User: How does this 90-residue minibinder sit on its target, a DUF4352 domain-containing protein from Synechocystis?

Target: MTSPISGENQGVIMRVDDIVQDGRRLQLSVNLQNNSAEEVEFLYSFLEVRDQDNNLLSSFADSLPPSLPGDRQVYNGTIELFGPLPDSVRSVSIRLASYPDEKVKLQIDAIPIP

Starting design: SKAELKRVVRKMLADKTALGHFKKDPKALLAWLRNLRLWHVVANPYGDPDISRMIVIIEELIEKVEEEPEKVKKYAETIIKALKEFLKTP

Co-folded model of the target and the binder:
Amino acid sequence: MTSPISGENQGVIMRVDDIVQDGRRLQLSVNLQNNSAEEVEFLYSFLEVRDQDNNLLSSFADSLPPSLPGDRQVYNGTIELFGPLPDSVRSVSIRLASYPDEKVKLQIDAIPIP
Amino acid sequence: SKAELKRVVRKMLADKTALGHFKKDPKALLAWLRNLRLWHVVANPYGDPDISRMIVIIEELIEKVEEEPEKVKKYAETIIKALKEFLKTP
């Protein structure tokens, strides 16, 4: 049984559903869910994906909503690493904070890269 | 690759909510410019001249937004226009 790869803050949950590697390309299937009563806005230009050595990797979030309503519904999207994954990368972390005041901070650490 | 970079750029330019933030908020514009720079650097292992020119433009705009954040709308519109021209390259 694999533990869920997720991070939660103030009722907002981000989960990694799948890790797809095609050659040296990496894509994470993710979802967001807002169990709070308040709508939460994200600006995905602030998304950070870093390797185990804290090196910033190029990333692009796709299909995730800019405004996450407090409706408890699951919103699926992807986080794609742009360009080939360096051979040195063994795990990645995700950091994402709400816009503009960063009241909701989501963090998922040590996502294993096969 | 240049094609994958263009795909990502097209998707960013279609996101009108995000573009609105970049025009009003210098911190948001700086975050976007830094992502754009990294995407272009990673896409350019072979020195494509159109990508190289975009990197120079992005680096200059980062400096200008840091120096003159009150002109954030001007600089956001400048990068948006430059990206649209980049998409027209072969």

Expert: The structures and binding effects here are model predictions, so experiments might show otherwise. Binder helix 1 lays L5, V8 and M12 against a hydrophobic patch formed by target F60 and F82, while binder E4, R7 and K11 form salt bridges with target R25, E80 and D62. Helix 2 meets the target around L43 and Y99. Helix 3 runs from target F46 to F82, with binder W39 resting on the hydrophobic patch.

User: The first round is K27R, in helix 3, where the lysine only grazes target F46. Is predicted binding gained or reduced?

Expert: Gained, by a large predicted margin, making this the best design so far. R27 forms a salt bridge with target E102 and a hydrogen bond to the backbone of target P100. Arginine's longer reach and forked tip probably let it engage both.

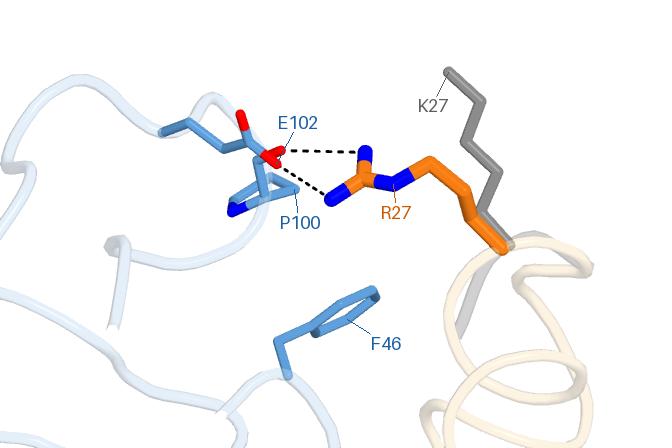
K27R, with the old side chain gray, the new one orange, and target F46, P100 and E102 blue. In every panel, a dashed line is a polar contact in that particular model; the text counts only contacts that most of the models share.

User: In helix 2, H21 hydrogen-bonds to target E41 and lies against target L43 and Y99, while F22 touches target L43 and S45. If H21R+F22Y were added, would the binder lose grip?

Expert: Yes, its predicted grip would loosen greatly. No reliable bound arrangement emerges, so contacts cannot show which edit is responsible.

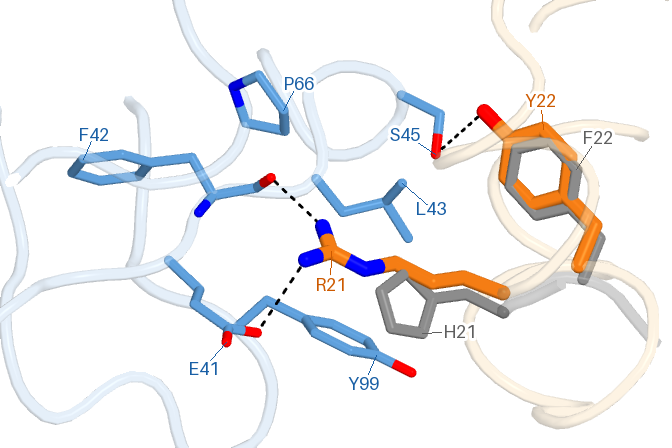
H21R+F22Y near target E41, L43, S45 and Y99.

User: W39, in helix 3, touches target F60 and F82 and hydrogen-bonds to the target's S59 backbone. Explain briefly how W39F changes binding.

Expert: It sharply erodes predicted binding, and the binder's placement becomes uncertain. Phenylalanine is smaller and lacks tryptophan's ring NH, so both packing and hydrogen bonding may suffer.

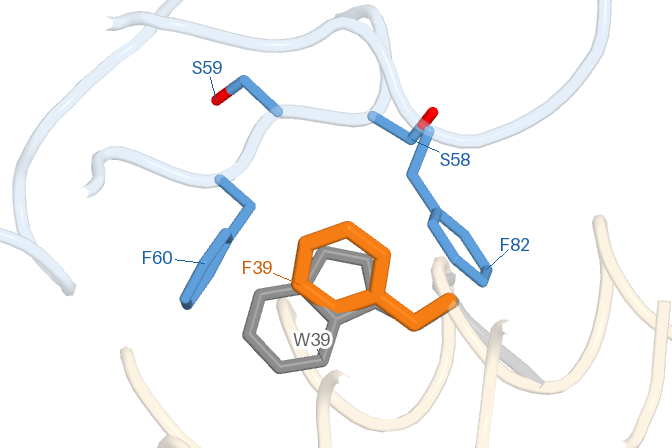
W39F laid onto the earlier design's pose, beside target S59, F60 and F82.

User: Binder S1, at the chain's start, brushes target F82, and H21 bonds to target E41. Should I expect S1W+H21E to leave binding intact, or change it?

Expert: Expect a change, much for the worse. W1 touches target R25, F82, G83 and P84, and binder W39 gains a hydrogen bond to target S58. E21 bonds to target Y99 but loses target E41 and L43. Placing one acid near another may be costly, though neither edit is isolated.

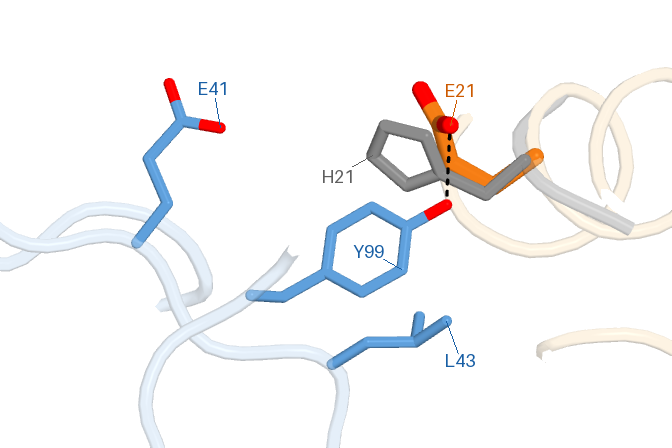
H21E beside target E41, L43 and Y99.

User: W39 and A43, in helix 3, both rest on target F82. Is W39Y+A43L a stronger or weaker binder than the best design so far?

Expert: Far weaker, as modelled, with no dependable pose. Reshaping two side chains around the same target ring may spoil the fit.

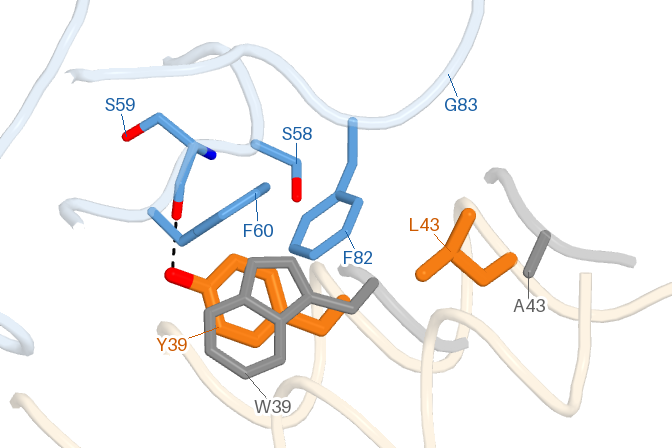
W39Y+A43L near target S59, F60 and F82.

User: K11, in helix 1, touches target F60 and pairs with target D62, while binder A43 meets target F82. Does K11I+A43Y make the binder stickier?

Expert: No, it is predicted to be much less sticky. I11 and Y43 still touch those rings, but the salt bridge disappears. Binder E4 and L5 also leave target F82, and binder R7 nears the like-charged target R25. Any of these could contribute.

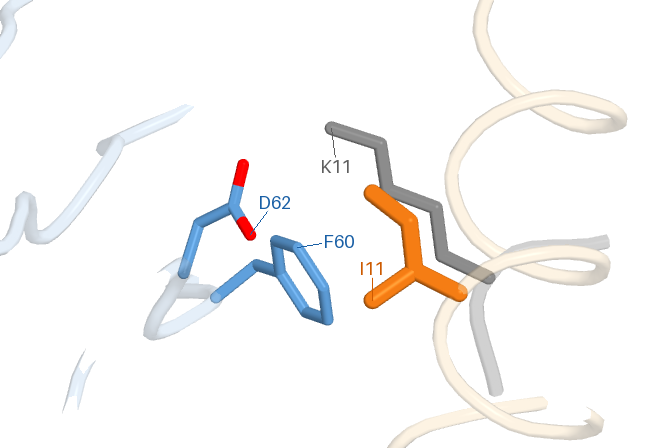
K11I beside target F60 and D62.

User: E4, in helix 1, leans on target F82, and A18, in helix 2, skims target L43. Is binding gained or reduced with E4D+A18L?

Expert: Reduced, heavily, in the prediction. The complex is too uncertain for contacts to explain why.

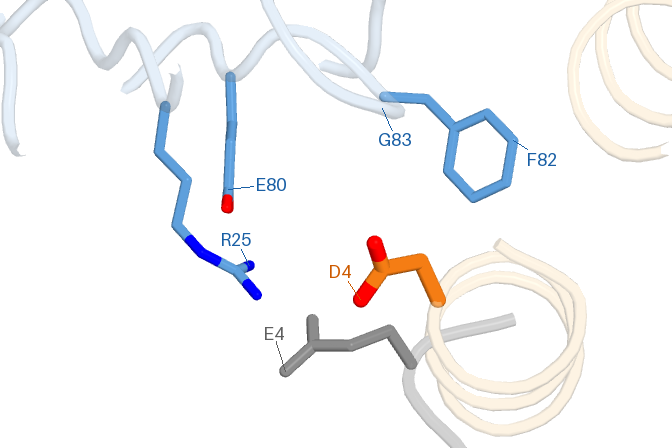
E4D near target R25, E80 and F82.

User: Along helix 3, R27 holds target P100 and E102, L38 touches target S58, and A43 touches target F82. Would R27K+L38S+A43L lose grip?

Expert: Yes, its computed grip would loosen greatly, leaving no trustworthy pose. Undoing the favorable arginine probably contributes, though the other edits may too.

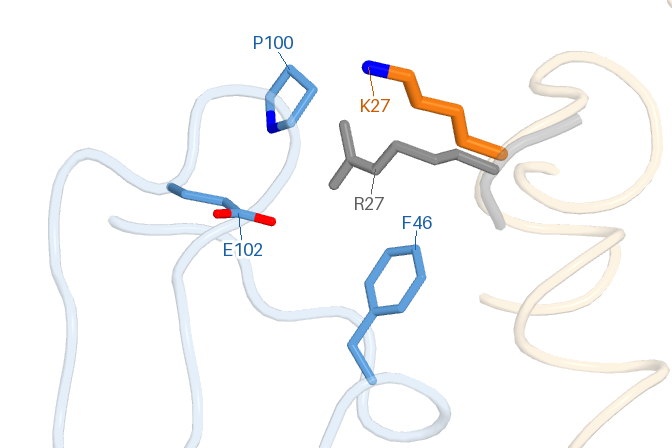
R27K beside target F46, P100 and E102.

User: Binder H21 bonds to target E41, and N35, in helix 3, to the target's S45 backbone. How does H21W+N35T change binding?

Expert: It severely erodes predicted binding. No clear placement emerges, but bulky tryptophan and short, branched threonine might each forfeit a hydrogen bond.

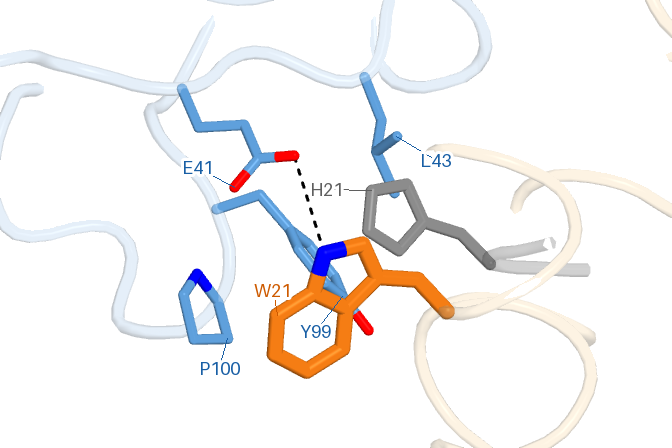
H21W near target E41, L43 and Y99.

User: Binder K11 and R27 pair with target D62 and E102, and A28, in helix 3, sits against target F46. Should I expect K11I+R27Y+A28W to leave binding intact?

Expert: Expect a large change for the worse, with the pose unresolved. Removing both charges sacrifices their salt bridges, and tryptophan may crowd the alanine's space.

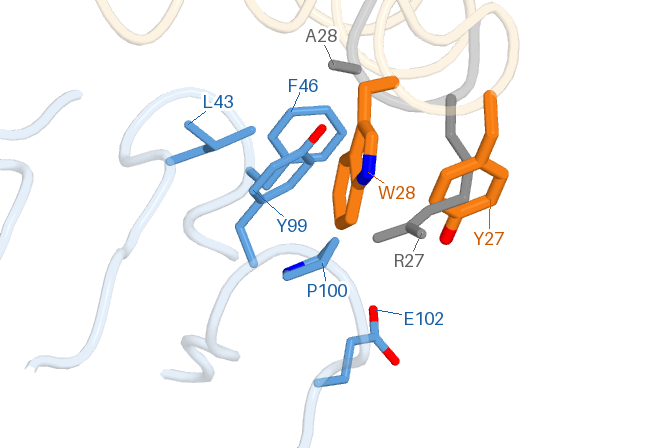
R27Y+A28W near target F46, Y99 and E102.

User: Binder S1 grazes target F82, L5 in helix 1 rests on it, and A31 in helix 3 meets target S45 and F46. Is S1Y+L5P+A31L stronger or weaker than the best design so far?

Expert: Much weaker, by prediction, and without a settled pose. Proline may disrupt helix 1, or leucine may be too large at position 31.

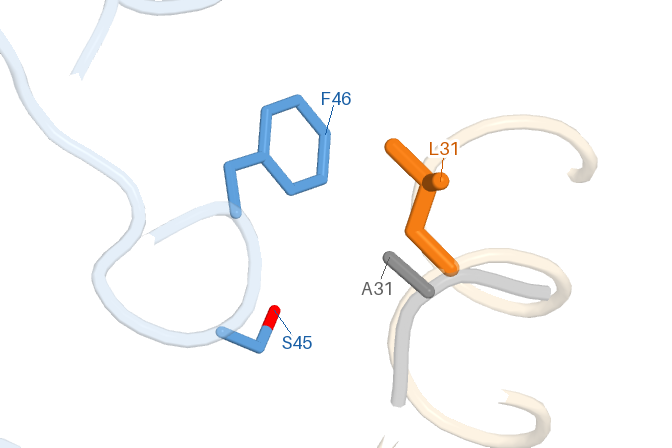
A31L beside target S45 and F46.

User: Binder E4 touches target F82, R27 holds target P100 and E102, and W32, in helix 3, just reaches target S45. Does E4I+R27L+W32Y make the binder stickier?

Expert: No, far less sticky, as computed. Its placement is unreliable, but leucine cannot make arginine's polar contacts, a plausible cost. The best design so far still carries only K27R.

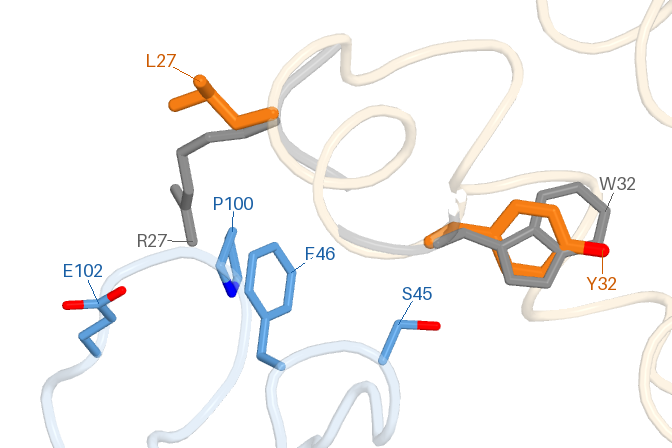
R27L+W32Y laid onto the earlier design's pose, near target S45, F46, P100 and E102.

User: Binder F22 touches target L43 and S45, N35 bonds to the target's S45 backbone, and L38 touches target S58. Is binding gained or reduced with F22Y+N35K+L38M?

Expert: Gained, in the prediction, and all three edits carry forward. Y22 keeps the ring's packing and adds a hydrogen bond to target S45. K35 lies along target S45 and bonds to target S59 and the L47 backbone. M38 spreads over target L56, L57 and S58. The added hydroxyl and longer, flexible chains may fit this surface better, but no edit earns the credit alone.

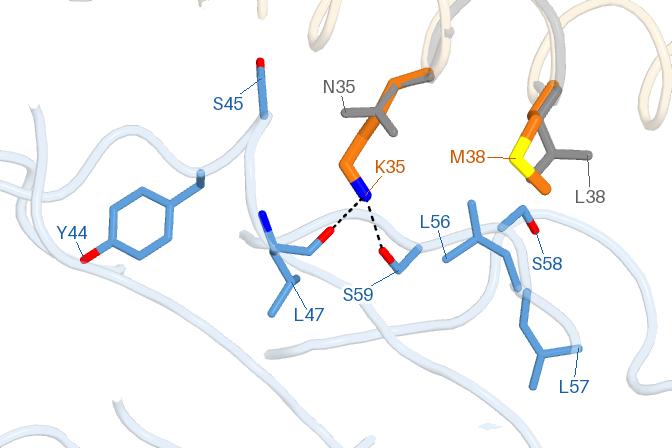
N35K+L38M among target S45, L47, L56, S58 and S59.

User: Binder Y22 now bonds to target S45, and K35 to target L47 and S59. If Y22F+K35R were made, would it lose grip?

Expert: Yes, its modelled grip would loosen. F22 keeps its packing but loses the hydrogen bond, while R35 retains lysine's contacts and adds bonds to the target's S45 and S59 backbones. The missing hydroxyl may matter, or arginine may fit less comfortably than its contacts suggest.

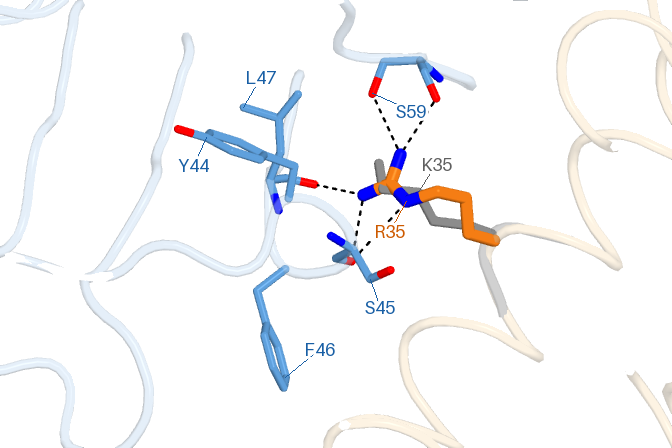
K35R beside target S45, L47 and S59.

User: Here binder E4 meets target R25 and F82, K11 meets target F60 and D62, and K35 bonds to target L47 and S59. Explain briefly how E4D+K11N+K35R changes binding.

Expert: It erodes predicted binding. D4 keeps only target F82, N11 makes no lasting contact, and R35 again adds backbone bonds. Losing salt bridges along helix 1 is a plausible cause, although R35 could share the blame.

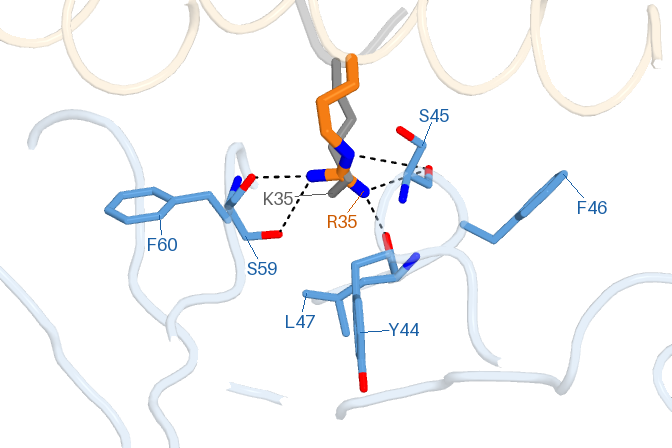
K35R near target S45, L47, S59 and F60.

User: Binder E4 pairs with target R25, H21 bonds to target E41, and W39 to the target's S59 backbone. Should I expect E4D+H21R+W39F to leave binding intact, or change it?

Expert: Expect a change for the worse. D4 keeps its partners. R21 forms a salt bridge with target E41 and bonds to the target's F42 backbone, but leaves target L43. F39 still sits on the hydrophobic patch, without the hydrogen bond. Either loss may contribute.

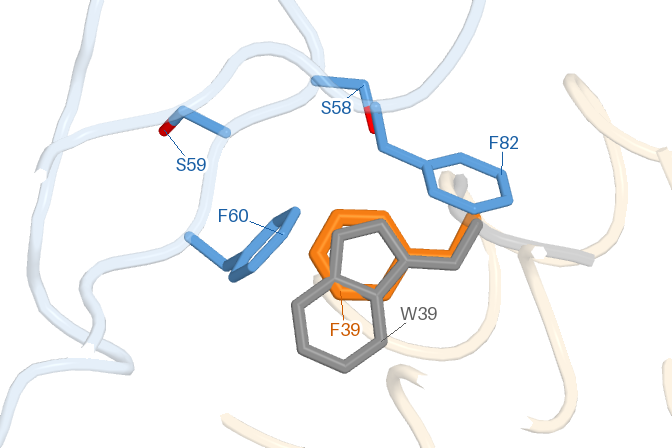
W39F beside target S58, S59, F60 and F82.

User: Take H21R alone, replacing the histidine that meets target E41, L43 and Y99. Is it stronger or weaker than the best design so far?

Expert: Weaker, as predicted. R21 forms a salt bridge with target E41 and still touches the other two, so the contacts do not explain the drop. Perhaps the compact histidine ring simply fits better.

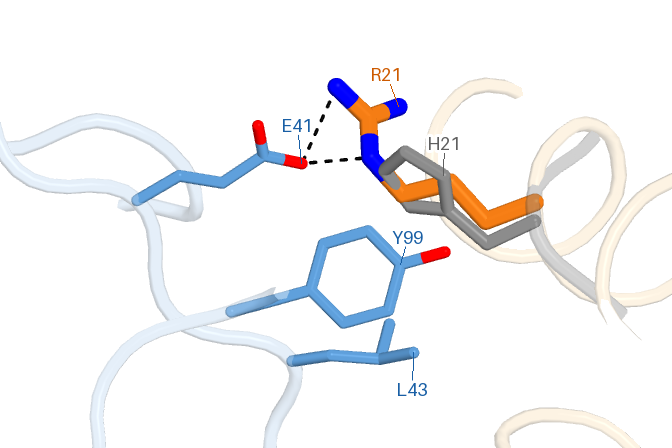
H21R beside target E41, L43 and Y99.

User: And E4D alone, where the glutamate pairs with target R25 and touches target F82? Does it make the binder stickier?

Expert: No, it is predicted to be about equally sticky, so E4 stays. D4 keeps both contacts, suggesting that either acid serves here and that the companion edits drive the earlier losses involving E4D.

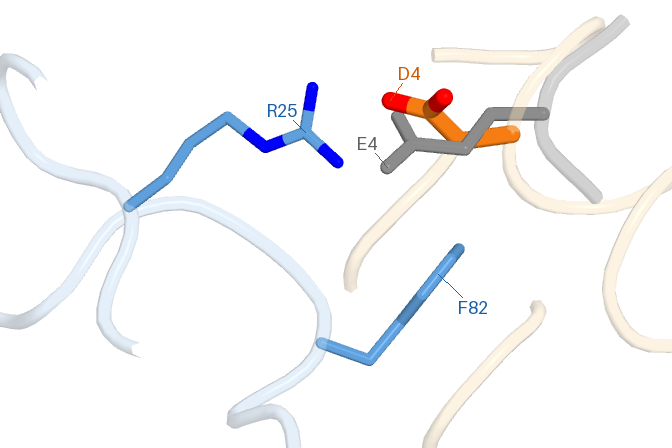
E4D beside target R25 and F82.

User: M12, in helix 1, rests on target F60, and A43, in helix 3, on target F82. Is binding gained or reduced with M12Q+A43Y?

Expert: Gained, as computed, and both edits are kept. Y43 covers target F82 and G83 and hydrogen-bonds to the G83 backbone. Q12 only skims target F60, and binder E4 and V42 leave target F82. Tyrosine's contacts may outweigh those losses, but it also appears in the much poorer K11I+A43Y variant, so it guarantees no gain.

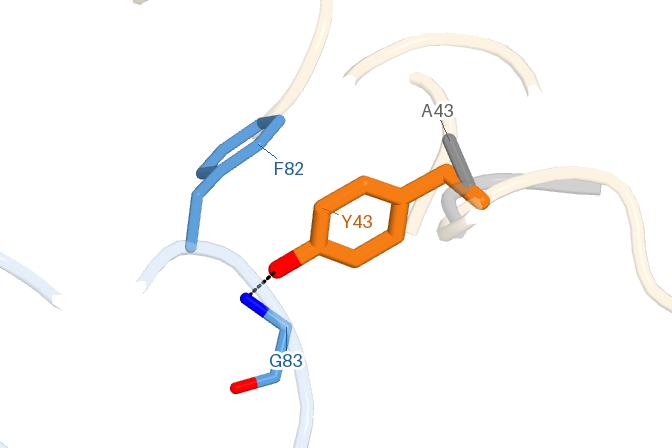
A43Y beside target F82 and G83.

User: Which design comes out best overall?

Expert: The one carrying M12Q+F22Y+K27R+N35K+L38M+A43Y. It is predicted to bind far better than the start, with a confidently modelled interface.

Final design: SKAELKRVVRKQLADKTALGHYKKDPRALLAWLRKLRMWHVVYNPYGDPDISRMIVIIEELIEKVEEEPEKVKKYAETIIKALKEFLKTP

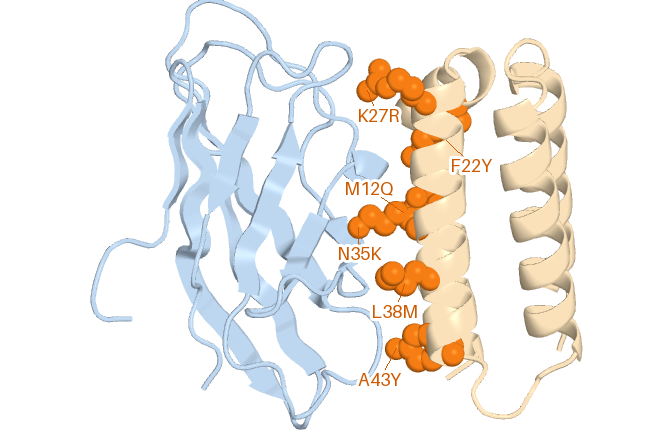
The final complex, with the target pale blue, the binder pale orange, and side chains that differ from the start as orange spheres.

User: What does this target want from a binder?

Expert: The predictions favor hydrophobic cover over target F60 and F82, supplied by binder L5, V8, W39 and Y43, with both aromatic residues also bonding to the target backbone. They also favor complementary charges. Binder R27, reaching target E102 and P100, has the clearest support. K11 pairs with target D62, R7 with target E80, and either acid at position 4 with target R25.

Across the target's L43 to S59 surface, they favor binder Y22, K35 and M38 as a set: a hydroxyl-bearing ring, a long hydrogen-bond donor and a flexible hydrophobic chain. Position 21 does best with histidine among the residues tried.

They argue against replacing binder H21, R27 or W39 and, less directly, against removing K11's charge, using arginine at 35, enlarging A28 or A31, or putting proline in helix 1, since those edits appear only in combinations. An added contact, even a salt bridge, does not by itself ensure better predicted binding.